# Substitutions in an antibody Fv against an Hpt domain-containing protein

Target, an Hpt domain-containing protein from Maridesulfovibrio sp.: MPVFSRIKVTVEPEIYELVPVFMESLSSELAIMANCAEDRDYELMREMLHSSKGAALTFGFTVYAAELEVLHQHTLDRAEDEIRIVLIKLRKLLDNCVFIPAS

Starting Fv, with VH and VL each numbered sequentially: VH: EVKLVESGGGLVQPGGSRKLSCAASGFTISDVSMAWVRQAPGKGPEWVAFIQSILGEKYYADTVTGRFTISRENAKNTLYLEMSSLRSEDTAMYYCARTDGWKKTGGAMAYWGQGTSVTVSS VL: DVVMTQTPLSLPVSLGDQASISCRSSQSLLAGINHNFLHWYLQKPGQSPKLLIYKASNRYSGVPDRFSGSGSGTDFTLKISRVEAEDLGVYFCSQALKFPYTFGGGTKLEIK

This is the structural model for those sequences.
């Protein structure tokens, strides 16, 4: 397994202790979105990504929020292949991030 | 016609290994999420492993994590459960299952095989 | 993990009775606006489980209309308006919202 650079995310110190709960929430919502893609439930997918985007912005995970916006646009275009690609990117972001409290 | 047929069960000693197969027909296995569910004699069902169609993510019950591996071979349209470090508690009927579309049924397992029995006994 | 608690564990009935089975989850199963990821199965002796009700209240194809499901969030009910012999067996609720998915402990519907 190659060594990957972790994506460093700076988070407000006051909410740093909530990062594990936040990450579990993002992972759960991503699982729902991936299931929605199986048979094009884009309405529920958009509900989930809206929730994830709000939380991601609050915790400073801006690269994740940006990919969620790309996903949102692809659901409007019904771009199945692009949706799959972005979902894979989102999974990789969750698997390769580390949160650091801001000073 | 959706059909799921499990095989590969049998008697195995504690600490042993076994690989279960679920042959699928009537659909393409990579298009749907699938699961293995087990049921010990006289007990309720227990979800064992799940594989997501789109992301290929694998999820396991705590009781089997690190010992069991779910996988699929798309060319053979077959789902697998590799089991290692088997314990008497793993004795059960093992079922293969899939949804009837996520949007329609929300992860409910609409199609089930008949099961294959695994007995872990010294 | 989401804990699913069913009551009663055993439900003796006479044919033609109404039966009611409760399922409670340790966490809300509501997602989005109105999607409850709670499902009901019937398992007859010697058979694999069969799907009865999906997403709390929707009867799966081929399920008689004497079966109905209700509830939202954490509290769910399965009702059988007039029990027939083919309805005997063990009923399980299950959640499919959070991994790992989990089942309730079951309710055995049996003749008095």
């Amino acid at each position: 397994m190659p060594v990957f650079s972790r994506i460093k995310v700076t988070v407000e110190p006051e909410i740093y202790e909530l990062v594990p709960v936040f990450m579990e929430s993002l992972s759960s919502e991503l699982a729902i979105m991936a299931n929605c893609a199986e048979d094009r439930d884009y309405e529920l997918m958009r509900e989930m990504l809206h929730s994830s985007k709000g939380a991601a912005l609050t915790f400073g995970f801006t690269v994740y929020a940006a990919e969620l916006e790309v996903l949102h646009q692809h659901t409007l275009d019904r771009a199945e292949d692009e949706i799959r690609i972005v979902l894979i990117k989102l999974r990789k972001l969750l698997d390769n991030c580390v949160f650091i409290p801001a000073s | 016609e959706v059909k799921l047929v499990e095989s590969g069960g049998g008697l195995v000693q504690p600490g042993g290994s076994r690989k279960l197969s679920c042959a699928a027909s009537g659909f393409t296995i990579s298009d749907v999420s699938m699961a293995w569910v087990r049921q010990a004699p006289g007990k309720g069902p227990e979800w064992v492993a799940f594989i997501q169609s789109i992301l290929g993510e694998k999820y396991y019950a705590d009781t089997v994590t690190g010992r069991f591996t779910i996988s699929r071979e798309n060319a053979k349209n077959t789902l697998y459960l590799e089991m290692s470090s088997l314990r008497s508690e793993d004795t059960a009927m093992y079922y293969c299952a899939r949804t009837d579309g996520w949007k329609k049924t929300g992860g409910a397992m609409a199609y089930w095989g008949q099961g294959t029995s695994v007995t872990v006994s010294s | 993990d989401v804990v699913m608690t069913q009551t009663p564990l055993s439900l003796p009935v006479s044919l033609g009775d109404q039966a009611s089975i409760s399922c409670r989850s340790s966490q809300s199963l509501l997602a989005g606006i109105n999607h409850n990821f709670l499902h009901w199965y019937l398992q007859k002796p010697g058979q694999s489980p069969k799907l009865l009700i999906y997403k709390a209240s929707n009867r799966y194809s081929g399920v008689p209309d004497r079966f109905s499901g209700s509830g939202s969030g954490t509290d769910f009910t399965l009702k059988i308006s007039r029990v027939e012999a083919e309805d005997l067996g063990v009923y399980f609720c299950s959640q499919a919202l959070k991994f790992p998915y989990t089942f309730g402990g079951g309710t055995k519907l049996e003749i008095k």

All structures and outcomes described here come from computation rather than laboratory measurement.

## VH I54V

VH I54, in CDR-H2, rests against target A37 and E38. Suppose it becomes valine. What happens to binding?

Result: It is predicted to improve, and this mutant becomes the running best. VH V54 keeps both contacts and reaches target R84, adding packing and a backbone hydrogen bond. VH W102 gains a backbone hydrogen bond to target E38, while VH E57 leaves target R91. The shorter side chain may let the loop settle closer.

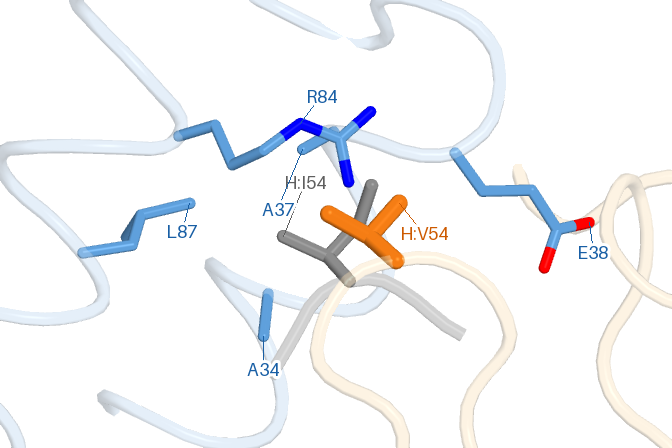
VH I54V with target A34, A37, E38, R84 and L87, showing the old side chain in gray, the new in orange and target residues in blue. Each close-up shows one of several predicted models, with close polar atoms joined by dashes; the text follows the consensus of the predictions, so the two can differ.

## VH S33H

VH S33, in CDR-H1, hydrogen-bonds to target E38 through both backbone and side chain. Should the histidine mutant be considered a downgrade from the running best?

Result: Yes, a large predicted downgrade. No reliable bound arrangement emerges, so the new contacts are unknown. A ring may simply not fit where serine meets the glutamate.

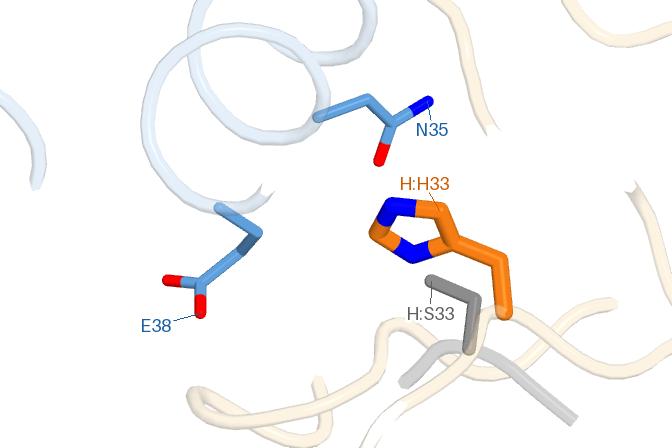
VH S33H with target N35 and E38.

## VH W102Y

VH W102, in CDR-H3, lies against target N35, C36 and E38, with backbone hydrogen bonds to target E38 and D39. Does tyrosine undermine what the running best does well?

Result: No, predicted binding keeps pace, though the substitution is not kept. VH Y102 retains all but the target E38 contacts, suggesting that those are dispensable here.

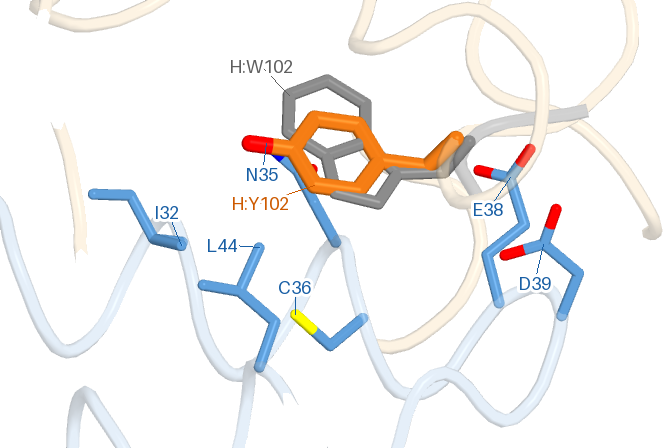
VH W102Y with target I32, N35, C36, E38, D39 and L44.

## VL F99Y

VL F99, in CDR-L3, touches target A31. Put plainly, does tyrosine help or harm binding?

Result: Neither, according to the prediction, so phenylalanine stays. VL Y99 keeps the contact and adds a hydrogen bond to target N35, which may only repay the cost of taking polar groups out of water.

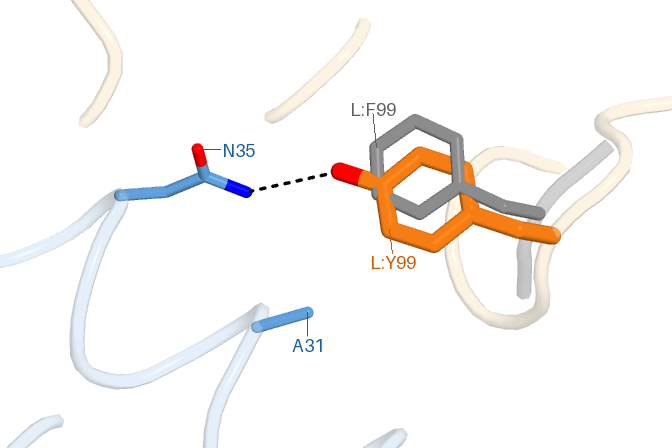
VL F99Y with target A31 and N35.

## VH T99N

VH T99, in CDR-H3, only grazes target E38. If I introduce asparagine, does binding go down?

Result: Yes, predicted binding drops sharply. VH N99 makes no lasting target contact. Although VH V54 and W102 gain contacts, VH S33 loses its backbone hydrogen bond to target E38, VH S53 its packing there, and VH Q52 its bond to the target A31 backbone. Threonine may help shape the site that receives the glutamate.

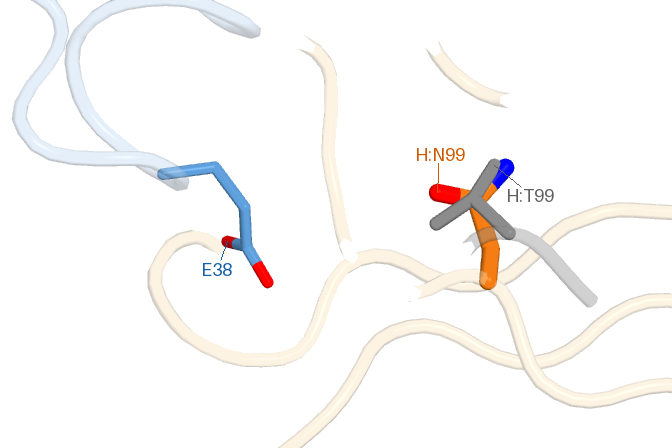
VH T99N with target E38.

## VH L55Y

VH L55, in CDR-H2, sits against target A34 and L87. With tyrosine here, is the complex more or less stable?

Result: Much less stable, as modelled. VH Y55 keeps both contacts and adds target I88, and VL F37 reaches target I32. However, VH V54 comes away from target A37 and E38, and VH W102 loses its backbone bond to that glutamate. The larger ring seems to occupy this hydrophobic patch at its neighbors' expense.

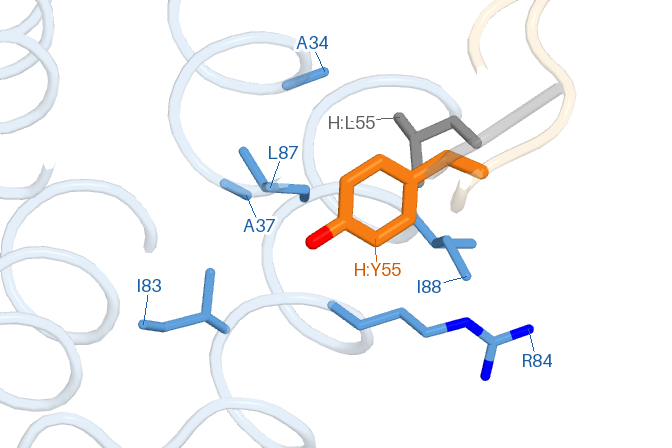
VH L55Y with target A34, A37, I83, R84, L87 and I88.

## VH S53P

VH S53, in CDR-H2, both touches and hydrogen-bonds to target E38. Suppose proline replaces it. What happens to binding?

Result: It is expected to weaken. VH P53 still touches target E38, but the hydrogen bonds to it from this position and the VH W102 backbone disappear. Proline's rigid ring may also strain the loop.

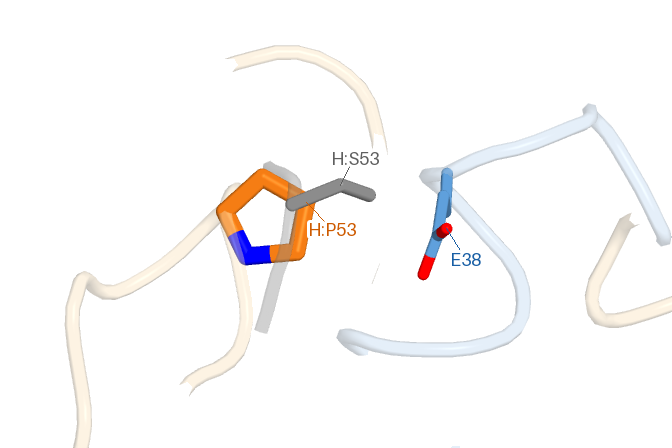
VH S53P with target E38.

## VH S53Y

The running best still has VH S53, with its hydroxyl bonded to target E38. Is a tyrosine mutant a downgrade?

Result: Yes, a predicted downgrade. VH Y53 touches target E38, but neither it nor VH W102 hydrogen-bonds there. VH V54 gains contact with target A34 and VL H35 bonds to target E47, without making up the difference. The ring is probably too bulky for this spot.

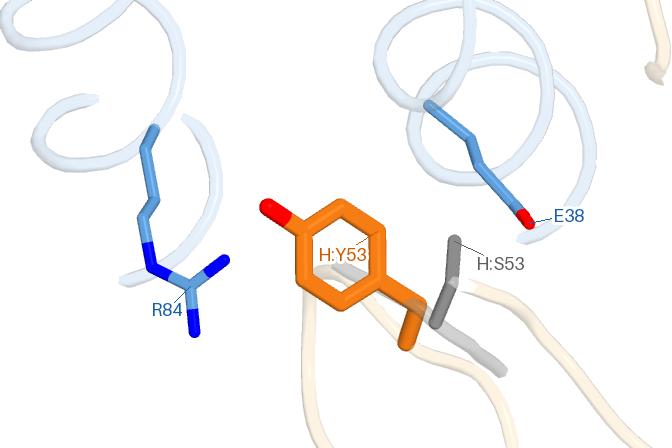
VH S53Y with target E38 and R84.

## VH S33Y

VH S33 holds target E38 through its backbone and hydroxyl. Does tyrosine, which also carries a hydroxyl, undermine the running best?

Result: Yes, it severely undermines predicted binding, and the mutant cannot be placed on the target with confidence. Together with the histidine mutant, this suggests that the position needs a small side chain.

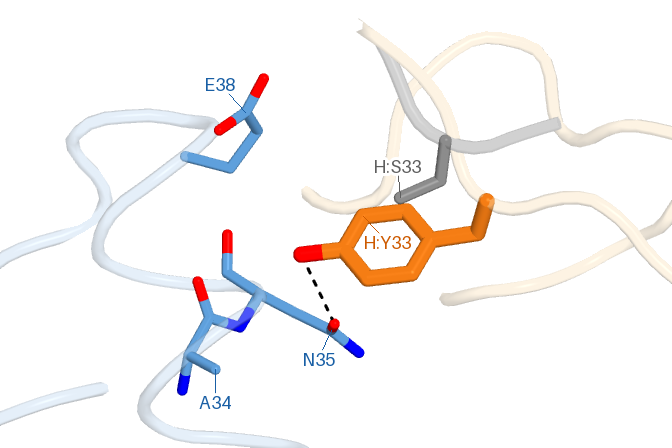
VH S33Y with target A34, N35 and E38.

## VL L97T

VL L97, in CDR-L3, leans on target I32. In plain terms, does threonine help or harm?

Result: Neither, really: computed binding is similar, and leucine stays. VL T97 only brushes target S28 and I32, so the original hydrophobic contact probably contributes little.

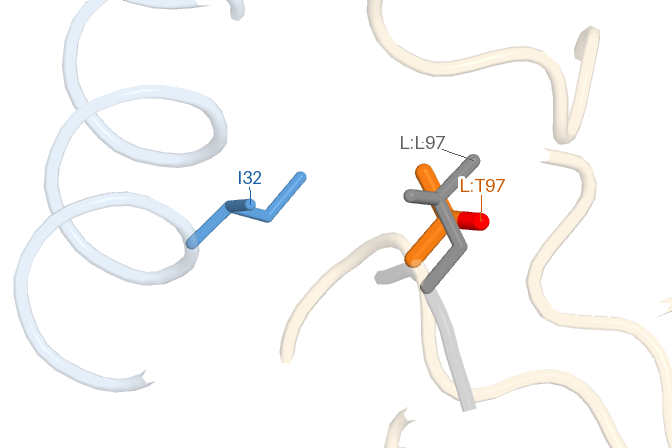
VL L97T with target I32.

## VH K103F

VH K103, in CDR-H3, lies against target D41 and makes a backbone hydrogen bond to target D39. So if I introduce phenylalanine, does binding go down?

Result: Yes, it is predicted to drop. VH F103 keeps both interactions and adds packing with target C36, D39 and L44, while VH T99, W102 and K104 also gain contacts. These gains do not explain the decline, which may reflect losing a positive charge beside an acidic stretch of the target.

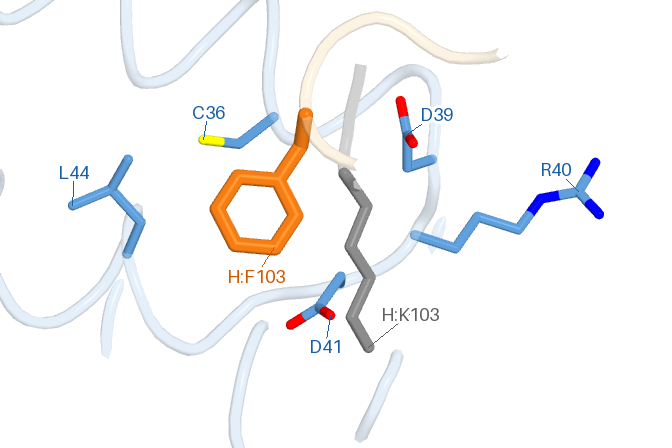
VH K103F with target C36, D39, R40, D41 and L44.

## VH S53V

VH S53 offers target E38 a hydroxyl, which valine lacks. If valine goes in, is the complex more or less stable?

Result: About equally stable in the prediction, and serine stays. VH V53 touches target E38, while VH W102 loses contact with target C36. The same two hydrogen bonds vanish as with proline and tyrosine, so rigidity and bulk are likelier explanations for those setbacks than the missing bonds.

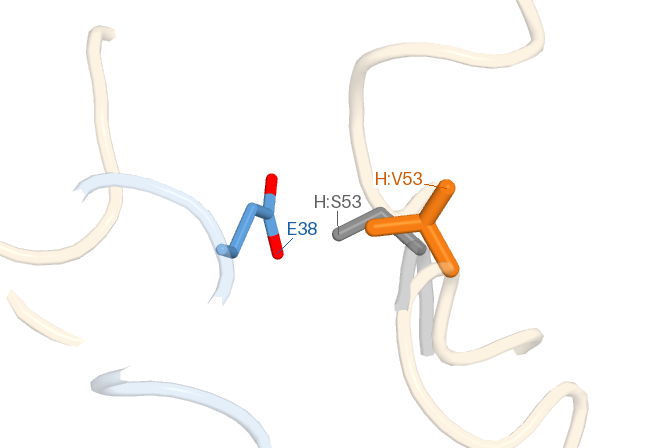
VH S53V with target E38.

## VL G32I

VL G32, in CDR-L1, makes only glancing contact with target L44, E47 and M48. Suppose isoleucine goes here. What happens to binding?

Result: It is predicted to weaken greatly, and no dependable bound structure is found. The loop may need glycine's flexibility, or there may be no room for a side chain against the target helix.

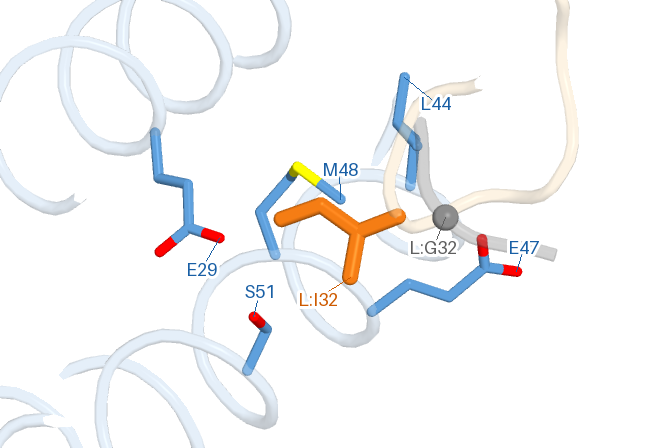
VL G32I laid onto the earlier design's pose, with target E29, L44, E47, M48 and S51.

## VL Y101L

VL Y101, in CDR-L3, scarcely reaches target N35. Should the leucine mutant count as a downgrade from the running best?

Result: Yes, a steep downgrade in computed binding. VL L101 has no consistent target contact. VH Q52 loses its hydrogen bond to target N35, and VH W102 its packing with target C36 and bond to target E38. New contacts from VH S33, E57 and Y59 do not compensate. The tyrosine may support the neighboring VH loops.

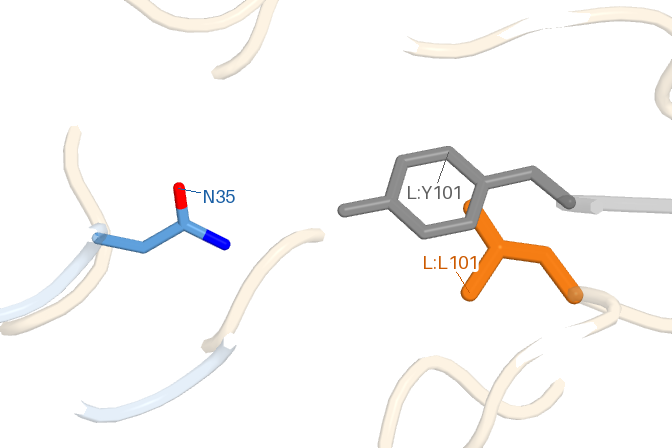
VL Y101L with target N35.

## VL I33V

VL I33, in CDR-L1, rests on target E47 and forms a backbone hydrogen bond with it. Does valine undermine the running best?

Result: No, modelled binding keeps pace, and isoleucine stays. VL V33 preserves both interactions, so the extra methyl group appears unnecessary.

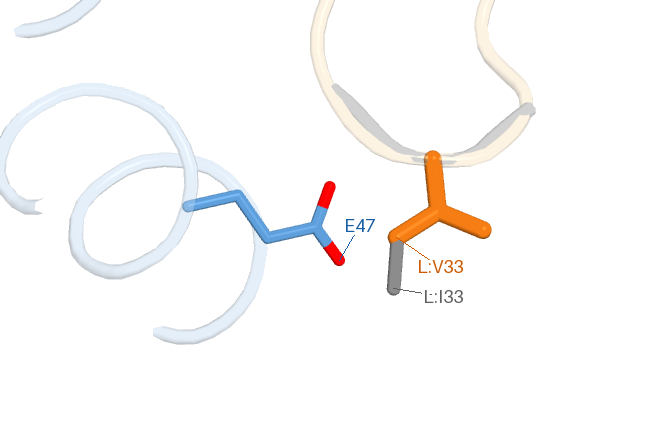
VL I33V with target E47.

## VL G32T

VL G32 lies just within reach of target L44, E47 and M48. Plainly, does threonine help or harm binding?

Result: It greatly harms predicted binding. VL T32 touches and hydrogen-bonds to target E47, but VL I33 loses its backbone bond there. VH S53 and W102 each lose an interaction with target E38, while VH S33, V54 and E57 gain contacts elsewhere. As with isoleucine, a branched side chain may distort the loop and shift the fit.

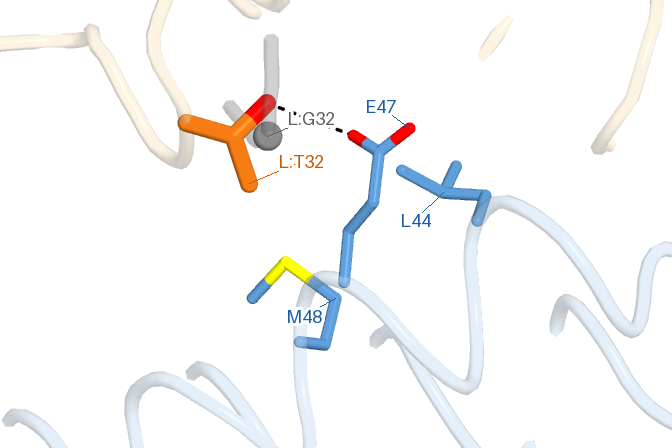
VL G32T with target L44, E47 and M48.

## VH W102E

VH W102 covers target N35, C36 and E38, and its backbone bonds to target E38 and D39. If I introduce glutamate, does binding go down?

Result: No, predicted binding goes up, and this mutant becomes the running best. VH E102 merely grazes target D39. VH Q52 moves its hydrogen bond from the backbone of target A31 to that of A34 and packs there, and VH L55 reaches target L30. VH S53 loses its packing with target E38, and VH K103 its backbone bond to target D39. Glutamate is an unlikely partner for this acidic surface, so the benefit may come from letting the Fv reseat.

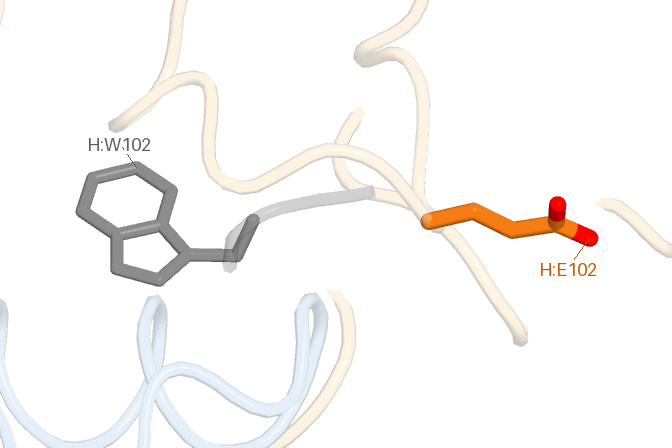
VH W102E, with the old binder laid onto the new pose and no target residue close enough to draw.

## The final design

The overall best carries VH I54V and VH W102E. It is predicted to bind far better than the start, with a confidently modelled interface.

Final sequence: VH: EVKLVESGGGLVQPGGSRKLSCAASGFTISDVSMAWVRQAPGKGPEWVAFIQSVLGEKYYADTVTGRFTISRENAKNTLYLEMSSLRSEDTAMYYCARTDGEKKTGGAMAYWGQGTSVTVSS VL: DVVMTQTPLSLPVSLGDQASISCRSSQSLLAGINHNFLHWYLQKPGQSPKLLIYKASNRYSGVPDRFSGSGSGTDFTLKISRVEAEDLGVYFCSQALKFPYTFGGGTKLEIK

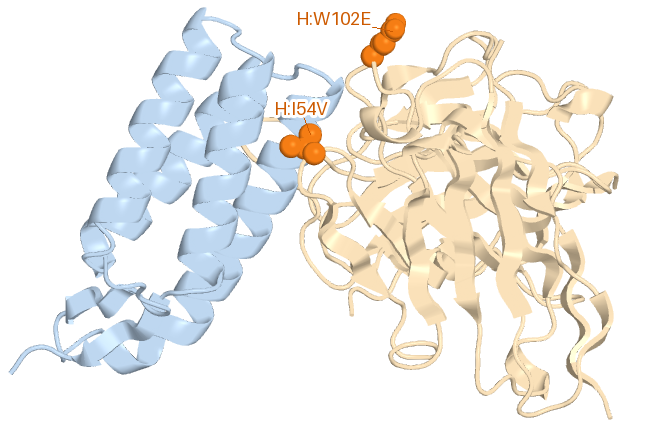
The whole final complex, with the target in pale blue, the binder in pale orange and the VH I54V and W102E side chains as orange spheres.

## What does this target want from a binder?

The predictions favor small polar residues around target E38, which accepts hydrogen bonds from VH S33, S53 and T99 in the final design, although VH position 53 also tolerates valine. Beside them, they favor modest aliphatic side chains: VH V54 against target A37, E38 and R84, and VH L55 against target L30, A34, L87, I88 and R91. VH Q52 supplies a hydrogen bond to the target A34 backbone.

The acidic patch at target D39 and D41 appears to suit lysines. VH K104 lies against both, VL K55 forms a salt bridge with target D41, and lysine fares better than phenylalanine at VH position 103. VH position 102 needs no aromatic ring, and glutamate is favored there, probably indirectly. On the VL side, H35 and F37 cover target L44, while the backbone of VL I33 bonds to target E47.

The predictions argue against rings at VH positions 33, 53 and 55, and against branched side chains in place of VL G32. They also favor keeping VH T99 and VL Y101, which seem to support the loops despite little initial contact. Extra contacts alone are a poor guide, since several mutants gain them and still lose predicted binding.